A binder for this site on the DNA replication complex GINS family protein from Thermoproteaceae had to cover exposed aromatic and aliphatic side chains while accommodating the charges of both signs around them. Burying the nonpolar groups is favorable, but stripping water from a charged neighbor is costly unless it receives a partner.

The target sequence was: MSSQGNEPTTPISESPLTPLEKLQLMVPGFRGYKVKDLIRQDDFLVRKAVTQLLEEARGIIEANEATIAQSNPFDPAIQQYEALLSELRKLISEVFNAPLGDSGMHDRFKVYPEDLERLVEYDLKLITTAKNILDLAKSGASPLNILNMVREARSYAYERQKLLMPEKLRT

The starting design, a 63-residue minibinder, was: MSSSRIRRIDALRRSVIALADEAIRRAMRSGDVNGPAADRAVMLFRVLNILDELEEEEERRRR

This is the structural model for those sequences.
């Protein structure tokens, strides 16, 4: 059974990119959460894309800490790097490994249209913040500045997860 | 005749979904975003996309 154009077809002329279109550019293979089975695929692709950015950032931050430790293993900045890396490892786990509950992924899949729109919003915030974390790491920004963004990203990951949990879908 | 083909595409699609779900679960348990289970999941998504296209084309022919 085909649904005739579940989404309205509107000419795109001069409007700015929608959040969904931005995600499609940033997440390889992302198809926009358009059908039940694609929610599982697209969720995984978002998690993968964000985690790849964060793991690249973690590697850079670890190398920066190692450089400082070679120079002075008692440098007080090392404690700041360790705090940052602890938070970043938590964020990575929350994004990629977060449990979805014991009910299985196939049991949670009644997604209301407003929840889908909010999911897209948090996906975009999460991947944009992950990109900014990576850019800060590449520029050698202070660990405290990066830590602020990691904490911000953790709040986006938390809110995203609430939209995907089975108890949210219970009436 | 054509509904037999649609049923066969749909059966294969369900089998590929089960494999993709298992690959997703393995990737998430491993925590290895670039590991073989994550790669397998992405490949199976491509197969699912092709099966969706084939089913849509078959539906159009019936109209």

All structures and outcomes were computed rather than measured, with each mutation's effect inferred from how a structure prediction model rated the interface.

The binder presented two helices and their connecting loop. Its Ile24, Ala27, Met28, Ala38, Ala41 and Phe45 surrounded target Phe44, while its loop residue Val33 lay against target Lys48, Thr51, Gln52 and Phe96. Binder Arg13, Asp21 and Asp52 formed salt bridges with target Asp37, Arg40 and Arg31, respectively.

In the first step, the D21Q/A27V/N49K variant seemed, by prediction, to bind far less strongly than the start. It could not be placed reliably on the target, so only the old contacts offered clues. Binder Gln21 lacked the charge that had paired with target Arg40, Val27 added bulk beside target Phe44, and Lys49 brought a positive charge where asparagine had hydrogen-bonded to target Arg31. Any of these could have been responsible.

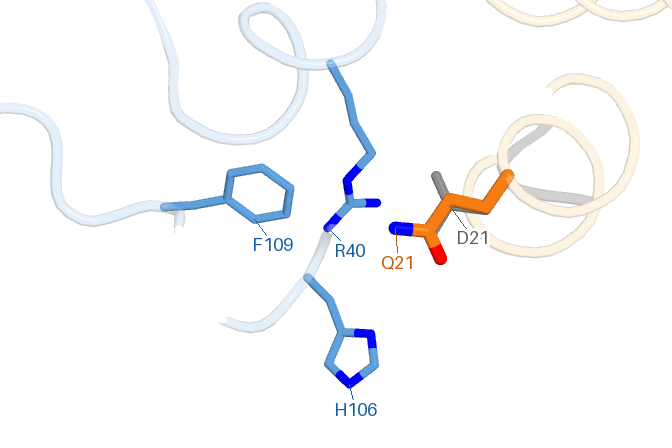
D21Q, laid onto the earlier design's pose, with the old side chain in gray, the new one in orange, and target Arg40, His106 and Phe109 in blue. Only one of the repeated predictions is pictured each time, with dashes for its possible hydrogen bonds; a bond that most other predictions lack is treated as absent in the text.

Next came I17Y/A38E: a much worse predicted binder, with an uncertain binding mode. Binder Ile17 had only grazed target Asp37, whereas Ala38, on the second helix, had rested against target Phe44. A carboxylate may have been costly beside that ring, although the bulky tyrosine could also have interfered.

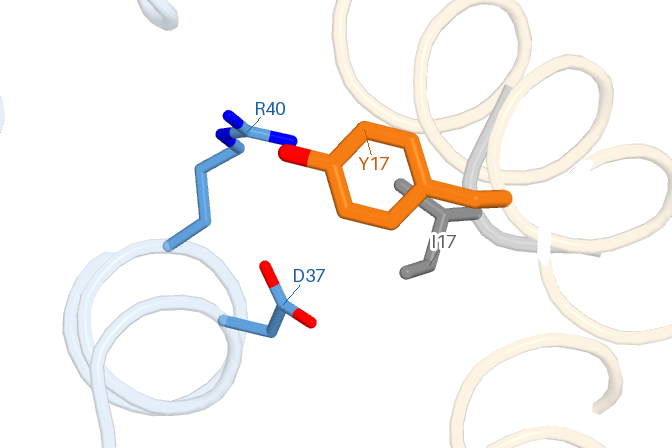
I17Y, laid onto the earlier design's pose, near target Asp37 and Arg40.

I24W/V33L in the binder was expected to lower affinity sharply, and no dependable complex emerged. Binder Ile24 had contacted target Phe44 and Met105, and Val33 had nestled between target Phe96 and the helix carrying Lys48. Both replacements stayed hydrophobic but were larger, which suggested limited room at one or both sites.

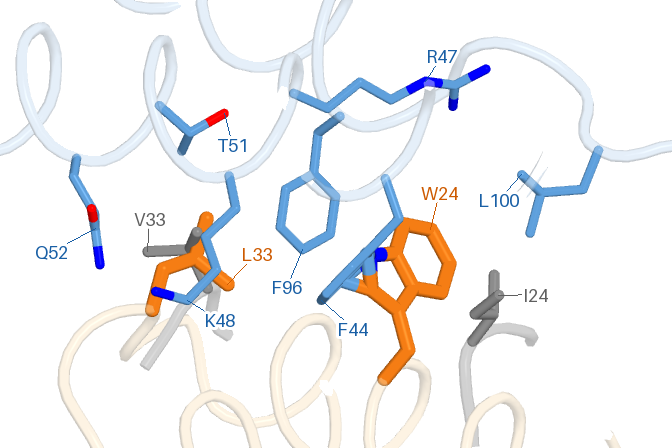
V33L and I24W with target Phe44, Lys48, Thr51, Gln52, Phe96 and Leu100.

The binder was then modified through A27E/R29L, and its modelled affinity fell steeply, leaving its position unresolved. Binder Arg29 had been only marginally in contact with target Asn97. Ala27 was the likelier source of trouble, since a methyl group against target Phe44 had become a longer, charged side chain.

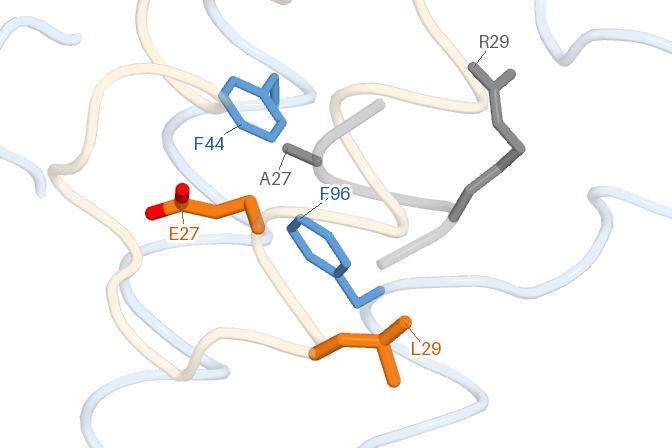
A27E and R29L with target Phe44 and Phe96.

The D10E/I17L/R25D variant appeared in the model to bind more strongly than the start, and it became the best design so far. On the first helix, binder Arg25 had leaned on target Met105, whereas Asp25 formed a salt bridge with target Arg40, joining Asp21. Leu17 made firmer contact with target Asp37, and position 10 stayed clear of the target. Binder Asn49 stopped packing against target Arg31 but kept its hydrogen bond. Reversing the charge near Arg40 was a plausible source of the gain, though it was not tested alone.

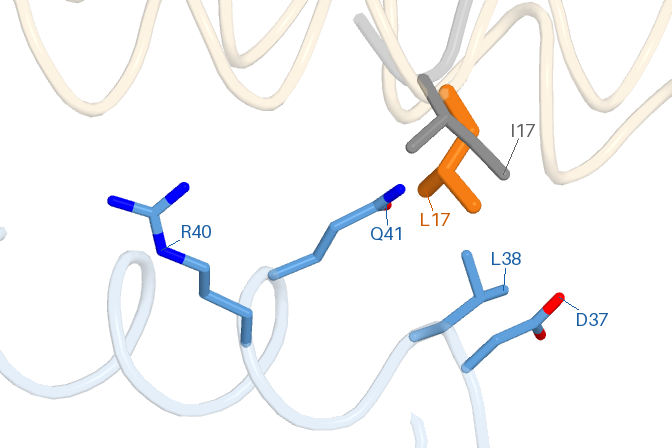
I17L with target Asp37, Leu38, Arg40 and Gln41.

On that background came A27D/R29K: a far weaker binder by prediction, with no trustworthy placement. The exchange at binder position 29 preserved the charge of a residue that had no stable target contact. Suspicion therefore fell on Asp27, which again put an acid where alanine had met target Phe44.

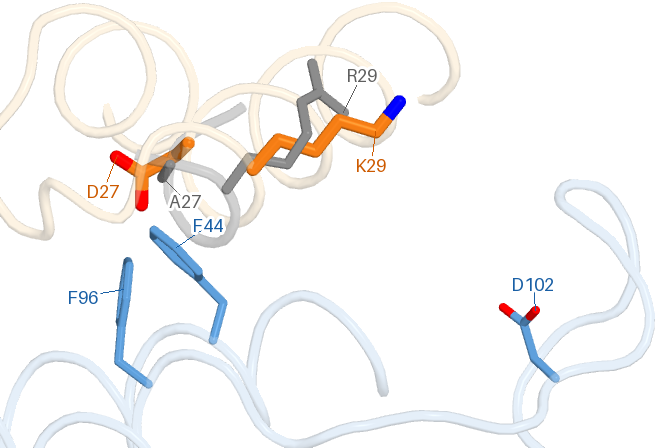
A27D and R29K with target Phe44, Phe96 and Asp102.

D21E/D32W was expected to reduce affinity greatly. Binder Glu21 kept the salt bridge to target Arg40 and lay against both that residue and target Met105, but the backbone hydrogen bond between Asp21 and Arg40 was gone. In the binder loop, Trp32 merely brushed target Phe96, as the aspartate had. These modest differences did not explain so large a drop.

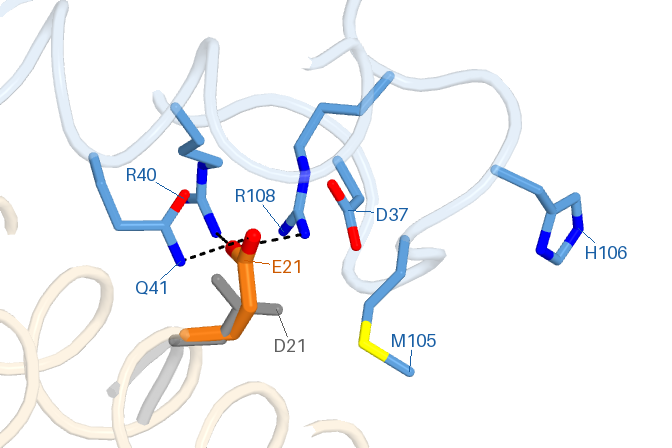
D21E with target Asp37, Arg40, Gln41 and Met105.

With R13A/A27T/N49Y, computed affinity fell a long way, and the model settled on no convincing arrangement. Binder Ala13 could not maintain the salt bridge to target Asp37, Thr27 set a branched, polar group by target Phe44, and Tyr49 replaced a compact hydrogen-bonding partner of target Arg31. Their effects could not be separated.

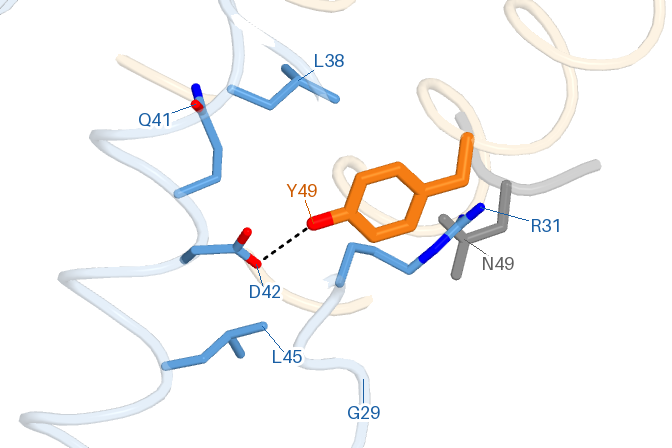
N49Y with target Arg31, Leu38, Gln41 and Leu45.

The R13N/A20F variant likewise seemed to bind much less strongly in the prediction, and its docking was uncertain. It too removed the binder's positive charge opposite target Asp37. It also installed a large ring where binder Ala20 had just reached target Gln41, so crowding was as plausible as the missing salt bridge.

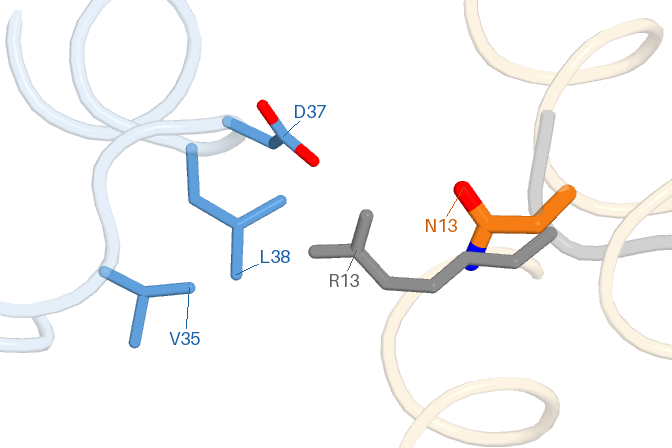
R13N with target Val35, Asp37 and Leu38.

The next step was N34Q/D52Y: a worse predicted binder. Asn34 in the binder loop had hydrogen-bonded to target Gln52, which the longer glutamine scarcely reached. Binder Tyr52 gave up the aspartate's salt bridge with target Arg31 and settled on target Val35 and Leu38, while binder Leu48 also gained contact with Leu38. The added nonpolar contact apparently did not repay the lost polar interactions.

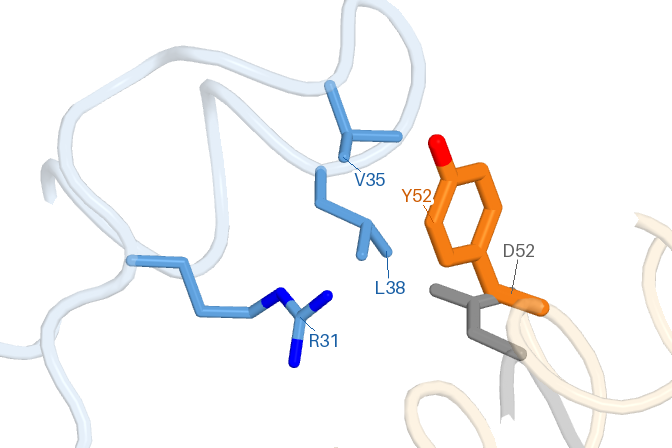
D52Y with target Arg31, Val35 and Leu38.

I24L/N49R was expected to lower affinity. Binder Leu24 retained the isoleucine's contacts with target Arg40 and Phe44 and added Leu100. Arg49, however, lost the hydrogen bond to target Arg31 and only skimmed that residue and target Gly29, perhaps because like charges repel. Elsewhere, binder Ala41 left target Phe44, and Val33 traded contact with target Gln52 for a backbone hydrogen bond to Lys48, suggesting a shift in fit.

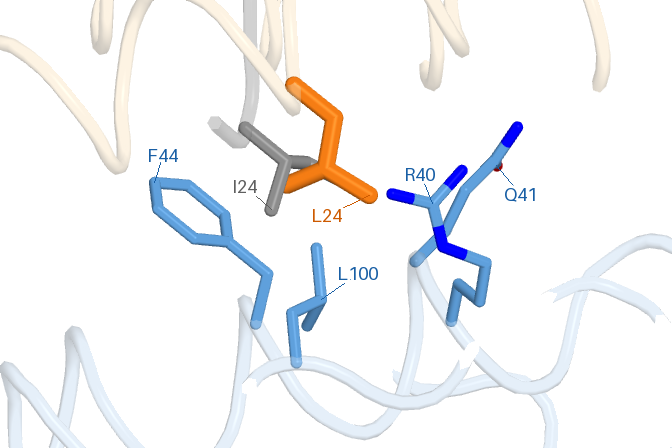
I24L with target Arg40, Gln41, Phe44 and Leu100.

When the binder was modified through D32E/F45E, its predicted affinity held roughly steady, and the mutations were not kept. Binder Glu45 still lay against target Gln41 and Leu45 but no longer reached Phe44. Binder Asp21 gained a hydrogen bond to Gln41, possibly compensating, and position 32 remained at the fringe of target Phe96. An aromatic ring at binder position 45 thus looked dispensable in this setting.

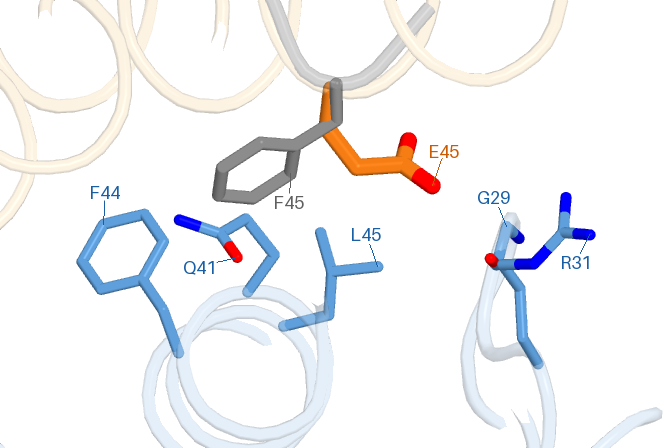
F45E with target Arg31, Gln41, Phe44 and Leu45.

The A20I/V33M/F45H variant appeared, as modelled, to bind far less strongly than the best design so far, and it yielded no credible complex. Since binder position 45 had accepted glutamate, the histidine was a less obvious suspect than the added bulk of Ile20 near target Gln41 or of Met33 near target Lys48 and Phe96. Both positions had also been enlarged in earlier variants that fared poorly.

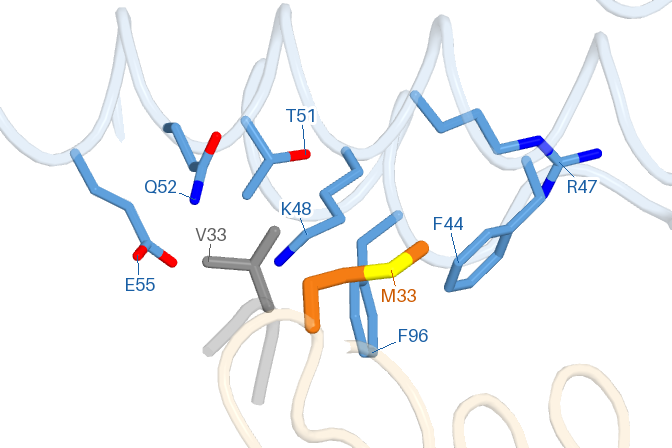
V33M with target Lys48, Thr51, Gln52 and Phe96.

Then came L48I/N49D on the second helix: a better predicted binder, which became the best design so far. Binder Asp49 turned the hydrogen bond with target Arg31 into a salt bridge, and Ile48 packed against target Leu38, which leucine had hardly reached. Binder Leu17 meanwhile loosened from target Asp37. A preference for negative charge beside Arg31 fitted the poorer results with lysine, arginine and tyrosine at position 49, although Ile48 may have shared the credit.

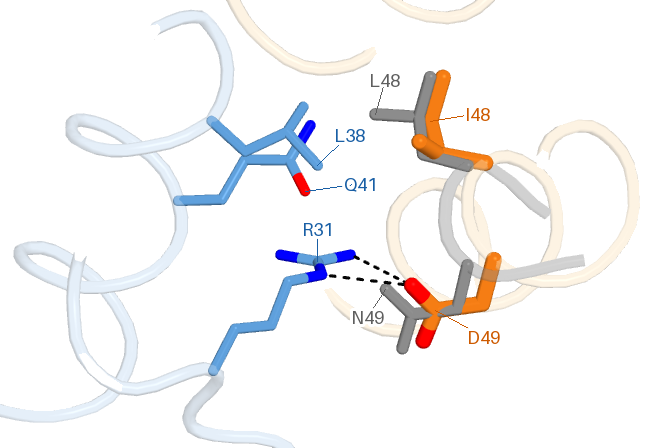
L48I and N49D with target Arg31, Leu38 and Gln41.

L17I/M28Y was expected to raise affinity, and both mutations were carried forward. Binder Met28 had contacted target Phe44 and Arg47, with a backbone hydrogen bond to Asn97. Tyr28 lost that bond but kept the other contacts and spread across target Phe96, Asn97 and Ala98. Its broad ring and polar tip plausibly suited this mix of aromatic, charged and loop surface. The restored binder Ile17 also sat against target Leu38, where leucine had been loose, so either mutation could have helped.

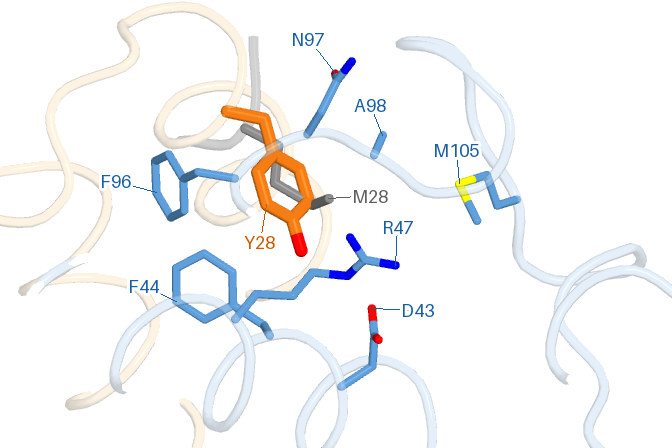
M28Y with target Phe44, Arg47, Phe96, Asn97 and Ala98.

The binder was next modified through A27M/Y28I, and its computed affinity fell sharply. Binder Met27 reached target Phe96 as well as Phe44, but Ile28 lost all of the tyrosine's contacts and met only target Leu100. Binder Ile24 also parted from target Arg40, while Asp21 gained a hydrogen bond to target Gln41. Losing the ring probably mattered, though enlarging position 27 may have contributed as well.

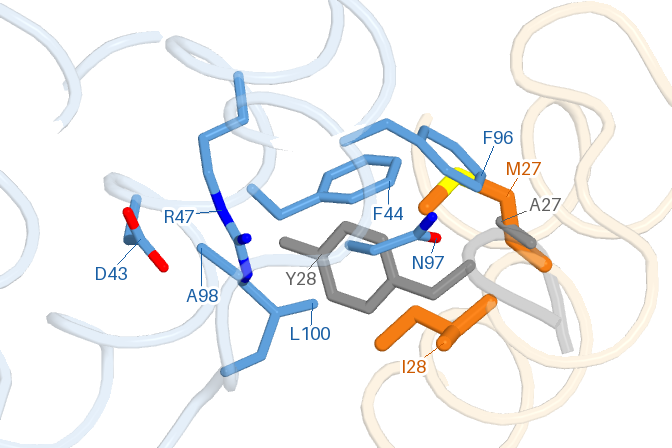
Y28I and A27M with target Phe44, Arg47, Phe96, Asn97, Ala98 and Leu100.

The best design overall carried D10E/R25D/M28Y/L48I/N49D, with position 17 back at its original isoleucine. It had a confidently modelled interface and was predicted to bind far better than the start.

Its sequence was: MSSSRIRRIEALRRSVIALADEAIDRAYRSGDVNGPAADRAVMLFRVIDILDELEEEEERRRR

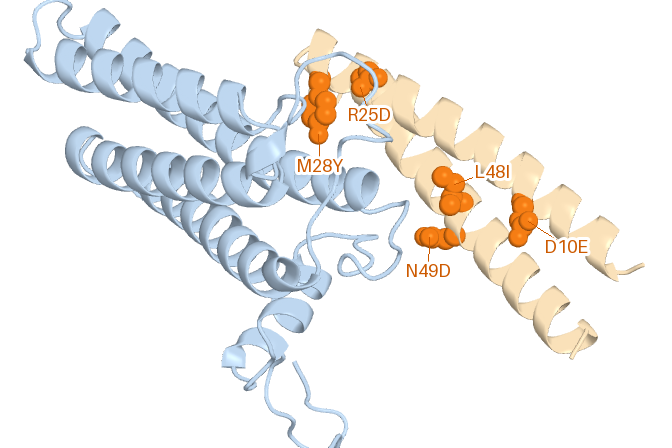
The final complex, with the target in pale blue, the binder in pale orange, and side chains that differ from the start as orange spheres.

The predictions favored a close nonpolar fit around target Phe44, supplied by binder Ile24, Ala27, Ala41 and Phe45, with the aromatic Tyr28 extending toward target Arg47 and the Phe96 loop. They favored compact Val33 and hydrogen-bonding Asn34 in the binder loop, and isoleucines at binder positions 17 and 48 against target Leu38. Around this core they favored complementary charges: binder Asp21 and Asp25 for target Arg40, Asp49 for target Arg31, and Arg13 for target Asp37.

The changes to avoid were any enlargement of binder Ala27, extra bulk at positions 20 and 33, acids at positions 27 and 38 beside target Phe44, positive charge facing target Arg31, and removal of the Tyr28 ring or established polar pairs. Position 45 showed some tolerance. Because every step combined mutations, these preferences remained inferences about each individual position.